Mutations in a nanobody designed against a Cry22Aa Ig-like domain-containing protein

The target was the pesticidal crystal protein Cry22Aa Ig-like domain-containing protein from Flavobacteriaceae.

Target sequence: MNLLKHKIMKKFIYKIIPVIAISLLWSCTQDLDTEGISRITTYNEIELVGDENYIVDQGTAYTEPGALAYEGETDVSDQVVIKESIDVNTPGYYPVSYYIENVDGFGKTITRNVYVLPGDRSKSDVYAGTYTGEVSNGTFPDATIITHLGDGLYYADDFIGARYRIGSGYGAAYMIPAYFYVTGDGLSYAALLTDSPWGPWEVVSPTLTGTTFSHNLKQGTFSTPVKLIKQ

Starting nanobody, numbered sequentially: EVQLVESGGGLVQPGRSLTLSCAASGFTISDYAVGWYRQAPGKQRELVAAIRGERTKYADSVKGRFTISRDNAKNSIYLQMNSLRPEDTALYYCAALNMENPDDHYWGQGTQVTVSS

Structure prediction before any mutation:
């Protein structure tokens, strides 16, 4: 339920607008009105067809699987508004949003995570494992776990090598998860998405030597070195 | 001099509410990730809620019950704690954390929250 940062909108536009969830108060107010109208807000149910995390090989077509939506028992899937801007020729992260509004104007948005990955990429399991972080404020065993999610998509739970979690003592809430791929020659890598509650981080100067990852993580004007050494 | 001063703790019955306040002096809270941690006896300190800019983060155990807010004009942070449970009993600390410089962080002395009938 991480919808607090999604902004509802009025009618369009792709803005994240905070949801004002006063439907019970509205329903109670409607029940007190005697104009012959009495109704309860029915929120739409919406779910993706197909995978939530979807991999596209660079240069191949993306075929949108769609979403199902219901308002009560009524199939309203044809009312789902799909916003996508996928460039299959450029590796990257491309969220696809699926939006529907009920008759009272209350909307719900869900997202499919589409990753466009280079055709010439590593799919090796050798990068999965537990890593020591060598960062600006120390060296920390068990700093980062890298998981191969399949087909050359990798996930790191803390791409900043425990700089905040352990080095600063801030705890797991300050980890910086990252989704990335490794180049086919095994000499570099690139982040597709850095998922941080404090905003995105840029991976700068990535160098991979064997299974040792070396990069800077940058946010705004701040940049800090990170070395992840497989244990 | 930098100070974080917590207030609003106390003894409350389960299901009741409390508001914690934290007044900061000597630095501007808008430049920091600020928030609340808690530590129960025999447990490690854990994040309860934090705010940086317009972004918030909550521990799963308090989502929907606790709300963090910030008043930049008063250089203050608040924690509204609703539907309190005995498991929320802990010493609550206000903290200001510099994401760019890990040695630049400040902690308050803590305020006790006890939830008991």
């Amino acid at each position: 339920m991480n919808l607090l940062k999604h902004k509802i909108m009025k009618k369009f536009i792709y803005k994240i607008i905070p949801v004002i969830a006063i439907s019970l108060l509205w329903s109670c107010t409607q029940d007190l009105d005697t104009e012959g109208i009495s109704r309860i807000t029915t929120y739409n149910e919406i779910e993706l067809v197909g995978d939530e995390n979807y991999i596209v090989d660079q240069g191949t077509a993306y075929t949108e699987p769609g979403a199902l939506a219901y308002e009560g028992e009524t199939d309203v899937s044809d009312q789902v508004v799909i916003k996508e801007s996928i460039d299959v020729n450029t590796p990257g992260y491309y969220p696809v949003s699926y939006y529907i509004e009920n008759v009272d104007g209350f909307g719900k948005t869900i997202t499919r995570n589409v990753y466009v990955l280079p055709g010439d990429r590593s799919k090796s399991d050798v990068y999965a494992g537990t890593y020591t972080g060598e960062v600006s404020n120390g060296t920390f065993p068990d700093a980062t776990i890298i998981t191969h999610l399949g087909d050359g998509l990798y996930y790191a739970d803390d791409f900043i090598g425990a700089r905040y979690r352990i080095g600063s003592g801030y705890g797991a809430a300050y980890m910086i998860p990252a989704y990335f791929y490794v180049t086919g020659d095994g000499l570099s890598y690139a982040a597709l998405l850095t998922d941080s509650p404090w905003g995105p981080w840029e991976v700068v100067s990535p160098t991979l030597t064997g299974t040792t990852f070396s990069h800077n993580l940058k946010q705004g004007t701040f940049s800090t070195p990170v070395k992840l050494i497989k244990q | 001099e930098v100070q974080l001063v917590e207030s609003g703790g106390g003894l409350v019955q389960p299901g009741r509410s409390l508001t914690l306040s934290c007044a900061a002096s000597g630095f501007t809270i808008s430049d920091y990730a600020v928030g609340w941690y808690r530590q129960a006896p025999g447990k490690q300190r854990e994040l309860v809620a934090a705010i940086r800019g317009e972004r918030t983060k909550y521990a799963d155990s308090v989502k929907g019950r606790f709300t963090i807010s910030r008043d930049n004009a008063k250089n203050s942070i608040y924690l509204q704690m609703n539907s309190l449970r005995p498991e929320d009993t802990a010493l609550y600390y206000c903290a200001a954390l510099n994401m760019e410089n890990p040695d630049d962080h400040y902690w308050g002395q803590g305020t006790q929250v006890t939830v008991s009938s």

All structures and effects on binding were estimates from a computational model, presumably reasonable but never measured.

Step 1. Pro102Leu, in the binder's CDR3, ranked far worse than the starting design, which remained the reference. The proline had rested against target Arg163 and Ser168, whereas the mutant could not be placed reliably on the target. A larger hydrophobic side chain may fit poorly beside these polar residues.

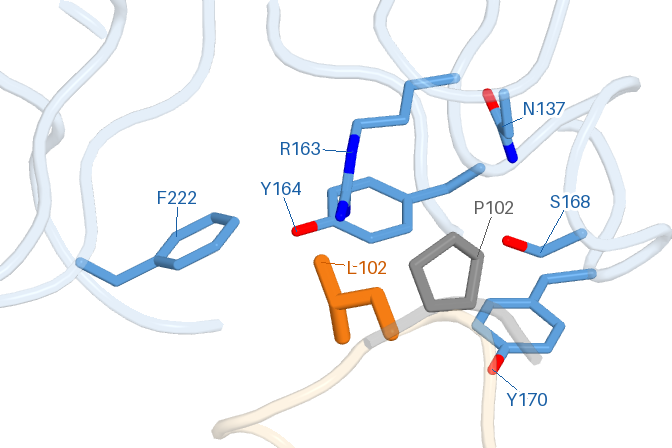
Pro102Leu overlaid on the earlier pose, with the old side chain gray, the new one orange, and target residues including Arg163 and Ser168 blue. Dashes in these pictures mark polar contacts in a single prediction; some don't hold up in repeat predictions, and the text doesn't count them.

Step 2. The CDR2 mutation Arg55Asn was predicted to be damaging and was dropped. Arginine had lain against target Trp198 and Gly199; with asparagine, the binding mode became uncertain. The shorter side chain probably could not cover as much of that surface.

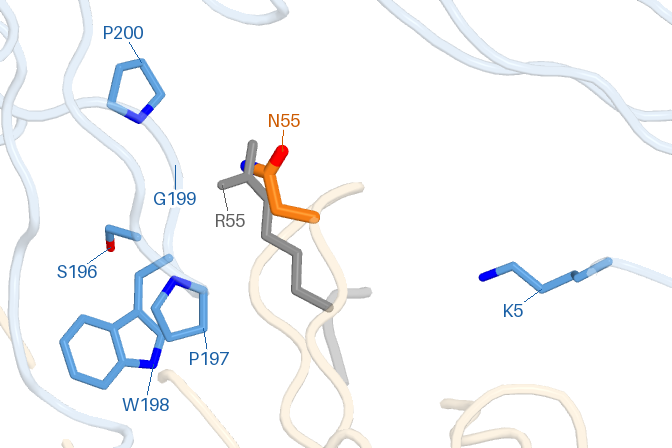
Arg55Asn near target Pro197, Trp198 and Gly199.

Step 3. Asn101Met/Pro102Trp, both in CDR3, gave what was expected to be a much weaker binder, and the reference stood. Binder Asn101 had made no lasting contact, while Pro102 had touched target Arg163 and Ser168. No dependable complex emerged. Bulk at 102 was again a plausible cause, although the methionine's effect could not be separated.

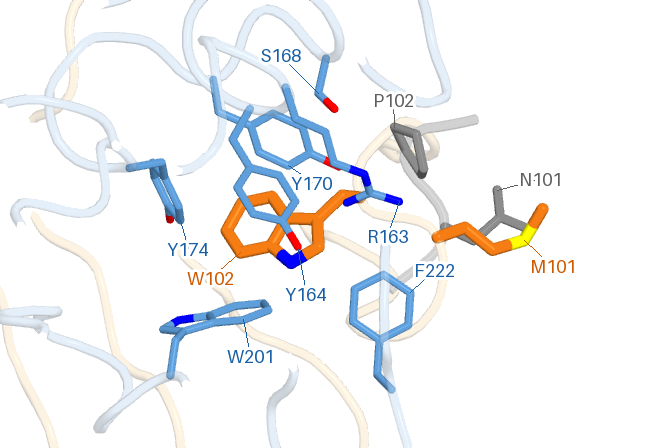
Asn101Met/Pro102Trp overlaid on the earlier pose, with target Arg163, Tyr164 and Ser168.

Step 4. Pro102Tyr ranked far worse than the reference and was discarded. Where proline had met target Arg163 and Ser168, no contacts could be assigned with confidence. Despite its hydroxyl, tyrosine fared like leucine, suggesting that size was the difficulty.

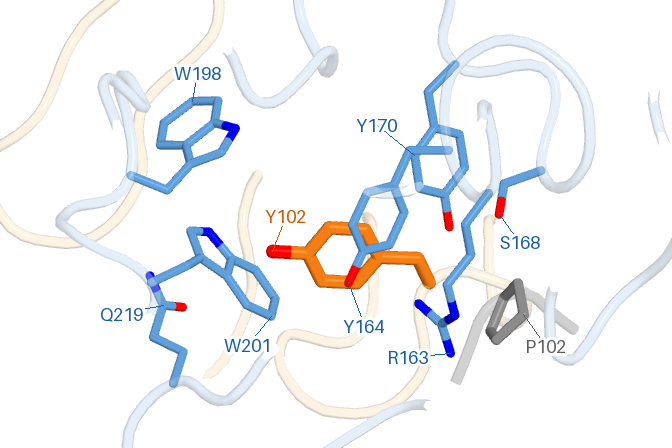
Pro102Tyr overlaid on the earlier pose, with target Arg163, Ser168 and Tyr170.

Step 5. With Arg52Leu in CDR2, the nanobody was expected to be a weaker binder, and the mutation was not kept. Arginine had both packed against target Trp198 and hydrogen-bonded to Gln219. The mutant's placement was unresolved, but a leucine side chain cannot form that bond, which may explain the decline.

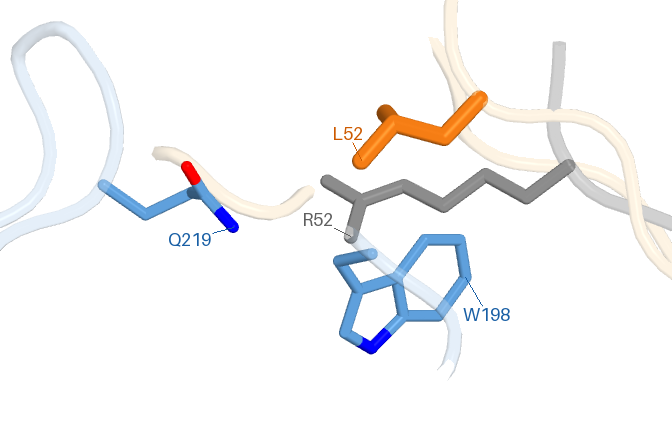
Arg52Leu beside target Trp198 and Gln219.

Step 6. Leu97Tyr, at the start of CDR3, ranked worse and left the reference unchanged. Leucine had offered a nonpolar surface to target Tyr170 and Tyr174. Another aromatic ring may have crowded them, though the modelled complex was too uncertain to show this.

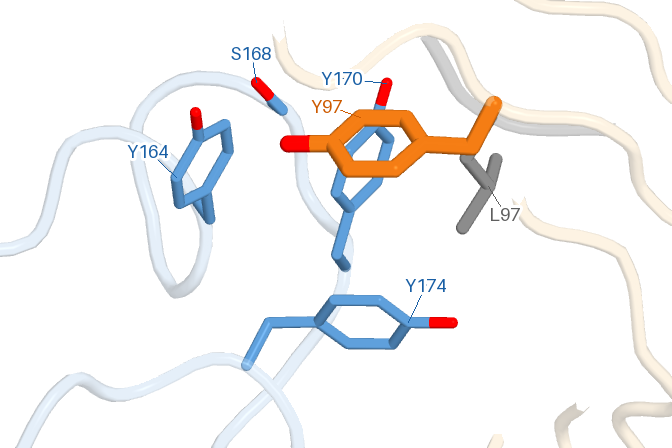
Leu97Tyr overlaid on the earlier pose, with target Tyr170 and Tyr174.

Step 7. The CDR3 pair Leu97Val/His105Trp was predicted to be damaging and was set aside. Both original residues had contacted target Tyr170, and the leucine also reached Tyr174. The mutant had no well-defined placement. Valine's shorter reach, tryptophan's bulk or both could have been responsible.

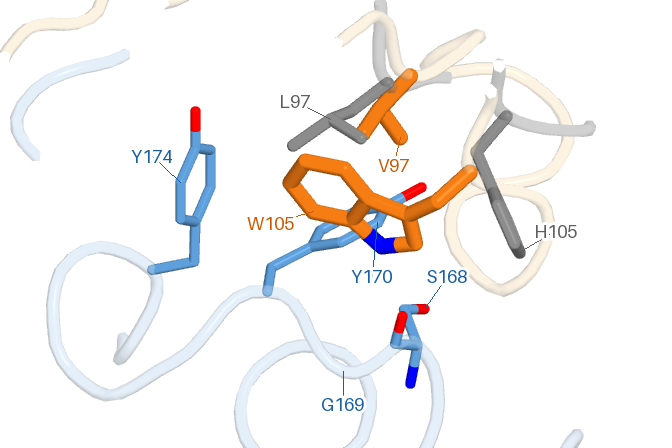
Leu97Val/His105Trp overlaid on the earlier pose, with target Tyr170 and Tyr174.

Step 8. Arg55Tyr/Lys57Asn, in CDR2, ranked far better and became the reference. Binder Tyr55 retained arginine's contacts with target Trp198 and Gly199. At 57, lysine had leaned on target Ala173 and Pro197; asparagine hydrogen-bonded to the Ala173 backbone and touched Pro197 and Trp198. Elsewhere, binder Ala33 gained contact with target Tyr174, while target Tyr170 gained packing from framework Tyr37 and a hydrogen bond with the backbone of binder Asn98. A flat ring and a short amide may have seated the nanobody better than two long, charged side chains, but neither mutation could be credited alone.

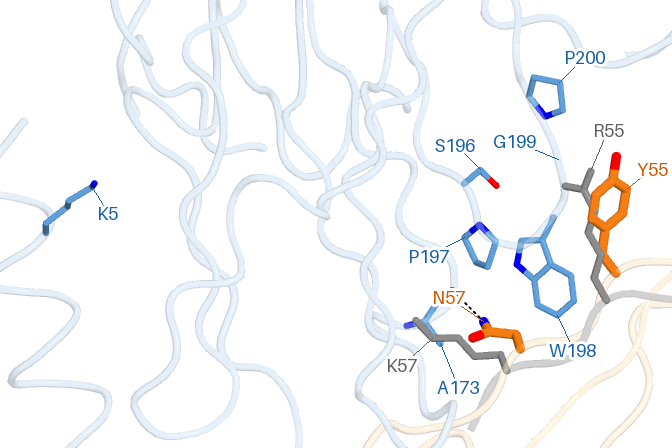
Arg55Tyr/Lys57Asn with target Ala173, Pro197, Trp198 and Gly199.

Step 9. Arg52Phe/Tyr55Ile, in CDR2, was predicted to be severely damaging and was rejected. The original residues had both contacted target Trp198, with arginine also bonding to Gln219, and their replacement left no trustworthy complex. Loss of that hydrogen-bond donor, of the tyrosine ring, or of both may have mattered.

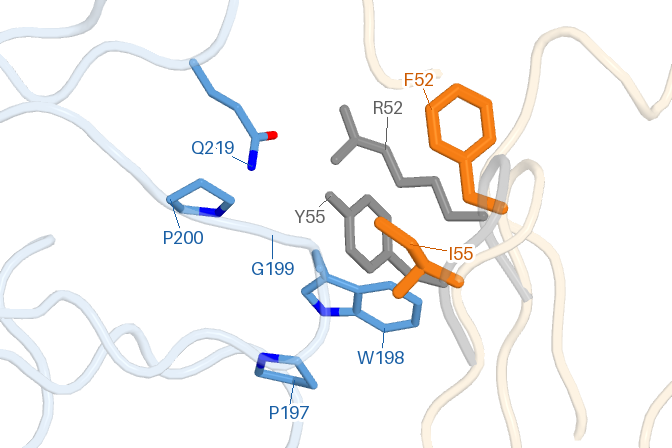
Arg52Phe/Tyr55Ile overlaid on the earlier pose, with target Trp198, Gly199 and Gln219.

Step 10. Pro102Ser was predicted to be advantageous and was carried forward. In the reference, this CDR3 proline had touched target Asn137 and Arg163. Serine kept only the Asn137 contact, and binder Tyr37 lost its packing against target Tyr170, so the contacts did not explain the gain. Unlike the bulky replacements, a small polar residue may have let the loop settle comfortably.

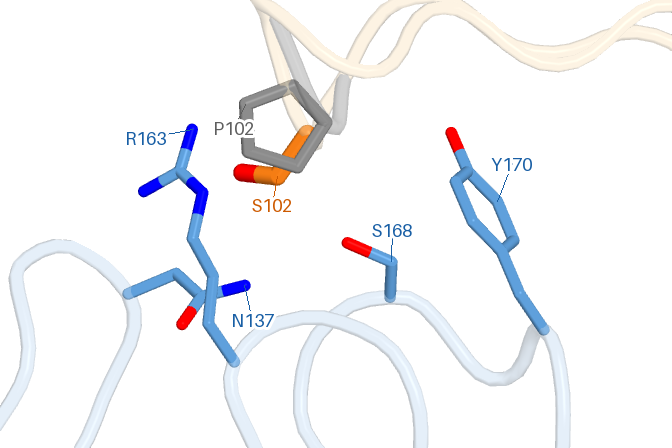
Pro102Ser with target Asn137, Arg163 and Ser168.

Step 11. Ala33Asn, in CDR1, ranked about the same as the reference and was not adopted. Asparagine preserved alanine's packing against target Tyr174 and added a hydrogen bond to it. The cost of removing water from the amide may have offset that bond.

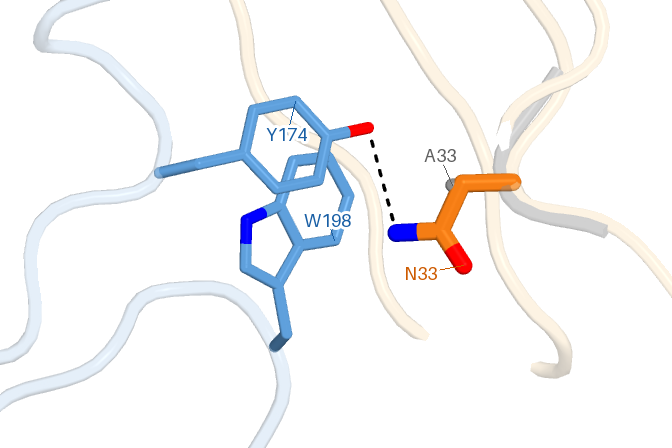
Ala33Asn beside target Tyr174 and Trp198.

Step 12. The CDR3 variant Met99Leu/Asp103Lys was expected to be a weaker binder, so the reference held. Leucine kept methionine's main-chain hydrogen bond to target Tyr164 and its packing against Tyr164, Tyr174 and Trp198, and also reached Tyr170. Neither residue at binder position 103 engaged the target consistently. The contacts gave no reason for the decline; leucine's branching or the charge reversal could have contributed.

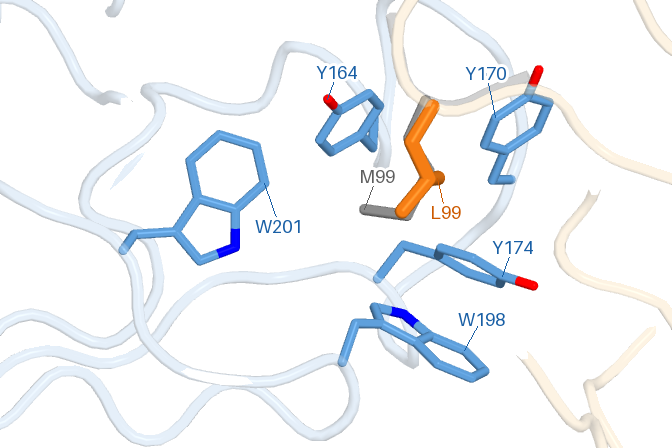
Met99Leu among target Tyr164, Tyr170, Tyr174 and Trp198.

Step 13. Asn98Leu, in CDR3, ranked far worse and was discarded. The asparagine's backbone had hydrogen-bonded to target Tyr170, while the mutant could not be positioned with confidence. Since leucine has the same backbone groups, the asparagine side chain may have helped to shape the loop.

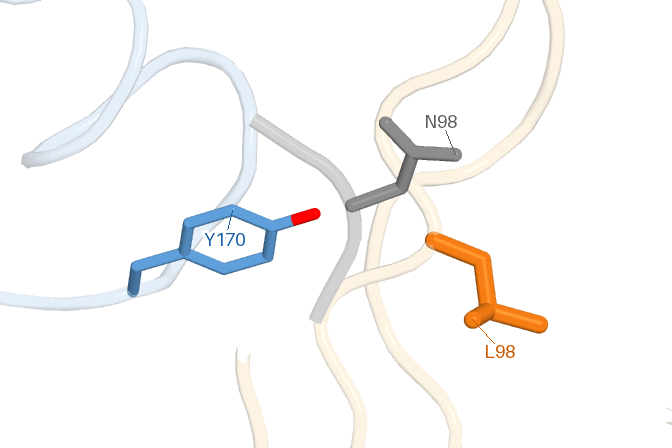
Asn98Leu overlaid on the earlier pose, with target Tyr170.

Step 14. Tyr55Leu alone gave what was expected to be a much weaker binder, and tyrosine was retained. Its contacts with target Trp198 and Gly199 gave way to an uncertain binding mode. Hydrophobicity thus seemed insufficient at this CDR2 position, where a broad, flat group probably suited the tryptophan and the adjoining glycine backbone.

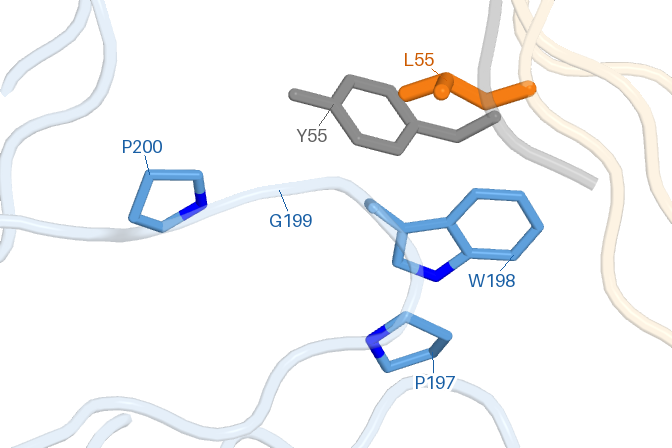
Tyr55Leu overlaid on the earlier pose, with target Trp198 and Gly199.

Step 15. His105Asp, in CDR3, was expected to yield a stronger binder and entered the reference. Histidine had only packed against target Tyr170; aspartate kept that contact and added a hydrogen bond. Binder Ser102 also gained contact with target Ser168. A carboxylate is a good acceptor for a tyrosine hydroxyl, which plausibly accounted for the improvement.

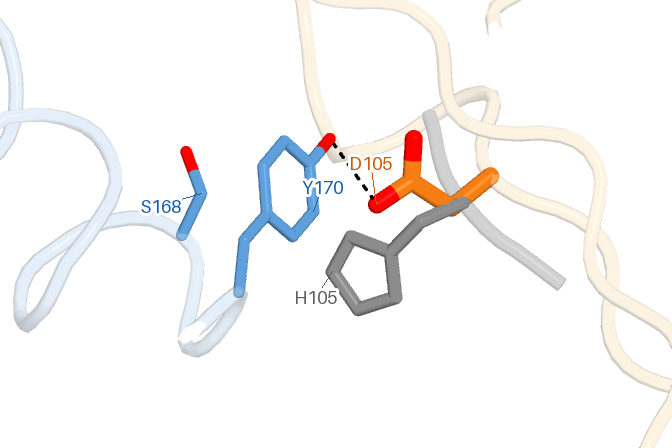
His105Asp with target Ser168 and Tyr170.

Step 16. Ala50Gly/Asp105Gly, spanning CDR2 and CDR3, was predicted to be highly damaging and was not kept. Alanine had packed against target Trp198 and aspartate had bonded to Tyr170, but the glycines hardly reached those residues. Binder Asn57 also lost its bond to target Ala173. New contacts of binder Leu47 with target Trp198 and binder Tyr55 with target Pro200 did not compensate. Lost side chains and added flexibility were likely causes, with each mutation's share unknown.

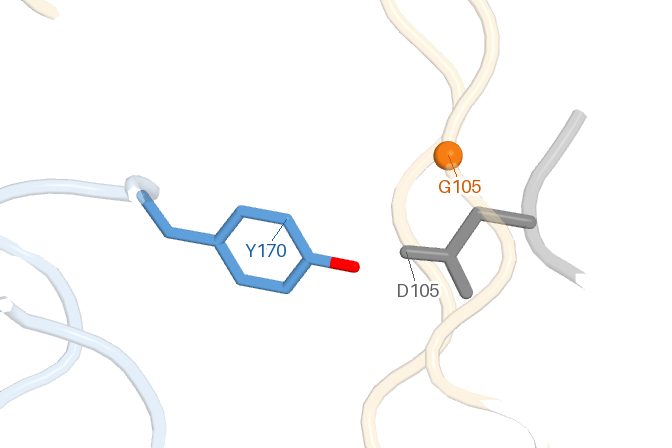
Asp105Gly beside target Tyr170.

The best design carried Arg55Tyr/Lys57Asn/Pro102Ser/His105Asp. It ranked far better than the starting nanobody, and its interface was predicted with confidence.

Final sequence: EVQLVESGGGLVQPGRSLTLSCAASGFTISDYAVGWYRQAPGKQRELVAAIRGEYTNYADSVKGRFTISRDNAKNSIYLQMNSLRPEDTALYYCAALNMENSDDDYWGQGTQVTVSS

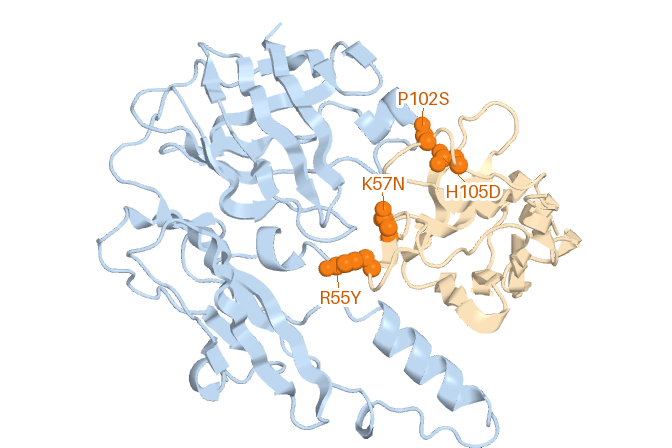
The whole final complex, with the target pale blue, the binder pale orange, and side chains that differ from the start as orange spheres.

Overall, the predictions favored a binder that covered the target's aromatic residues Tyr164, Tyr170, Tyr174 and Trp198 and formed hydrogen bonds around them. In CDR2, they favored an aromatic Tyr55 against target Trp198 and Gly199, paired with a short polar Asn57 at the target's Ala173 backbone, and a long donor, Arg52, reaching target Gln219. In CDR3, they favored aliphatic Leu97 against the tyrosines, Asn98 within the loop, a small polar Ser102, and an acceptor, Asp105, for target Tyr170. Binder Ala50 and Met99 supplied nonpolar packing but were changed only in double mutants, and the contacting Tyr37, Leu47 and Glu100 were never varied.

The predictions argued against bulky residues at binder position 102, leucine at 52, 55 or 98, asparagine at 55, tyrosine at 97, and glycines at 50 and 105 together. An added hydrogen bond, as at position 33, did not by itself guarantee a better rank.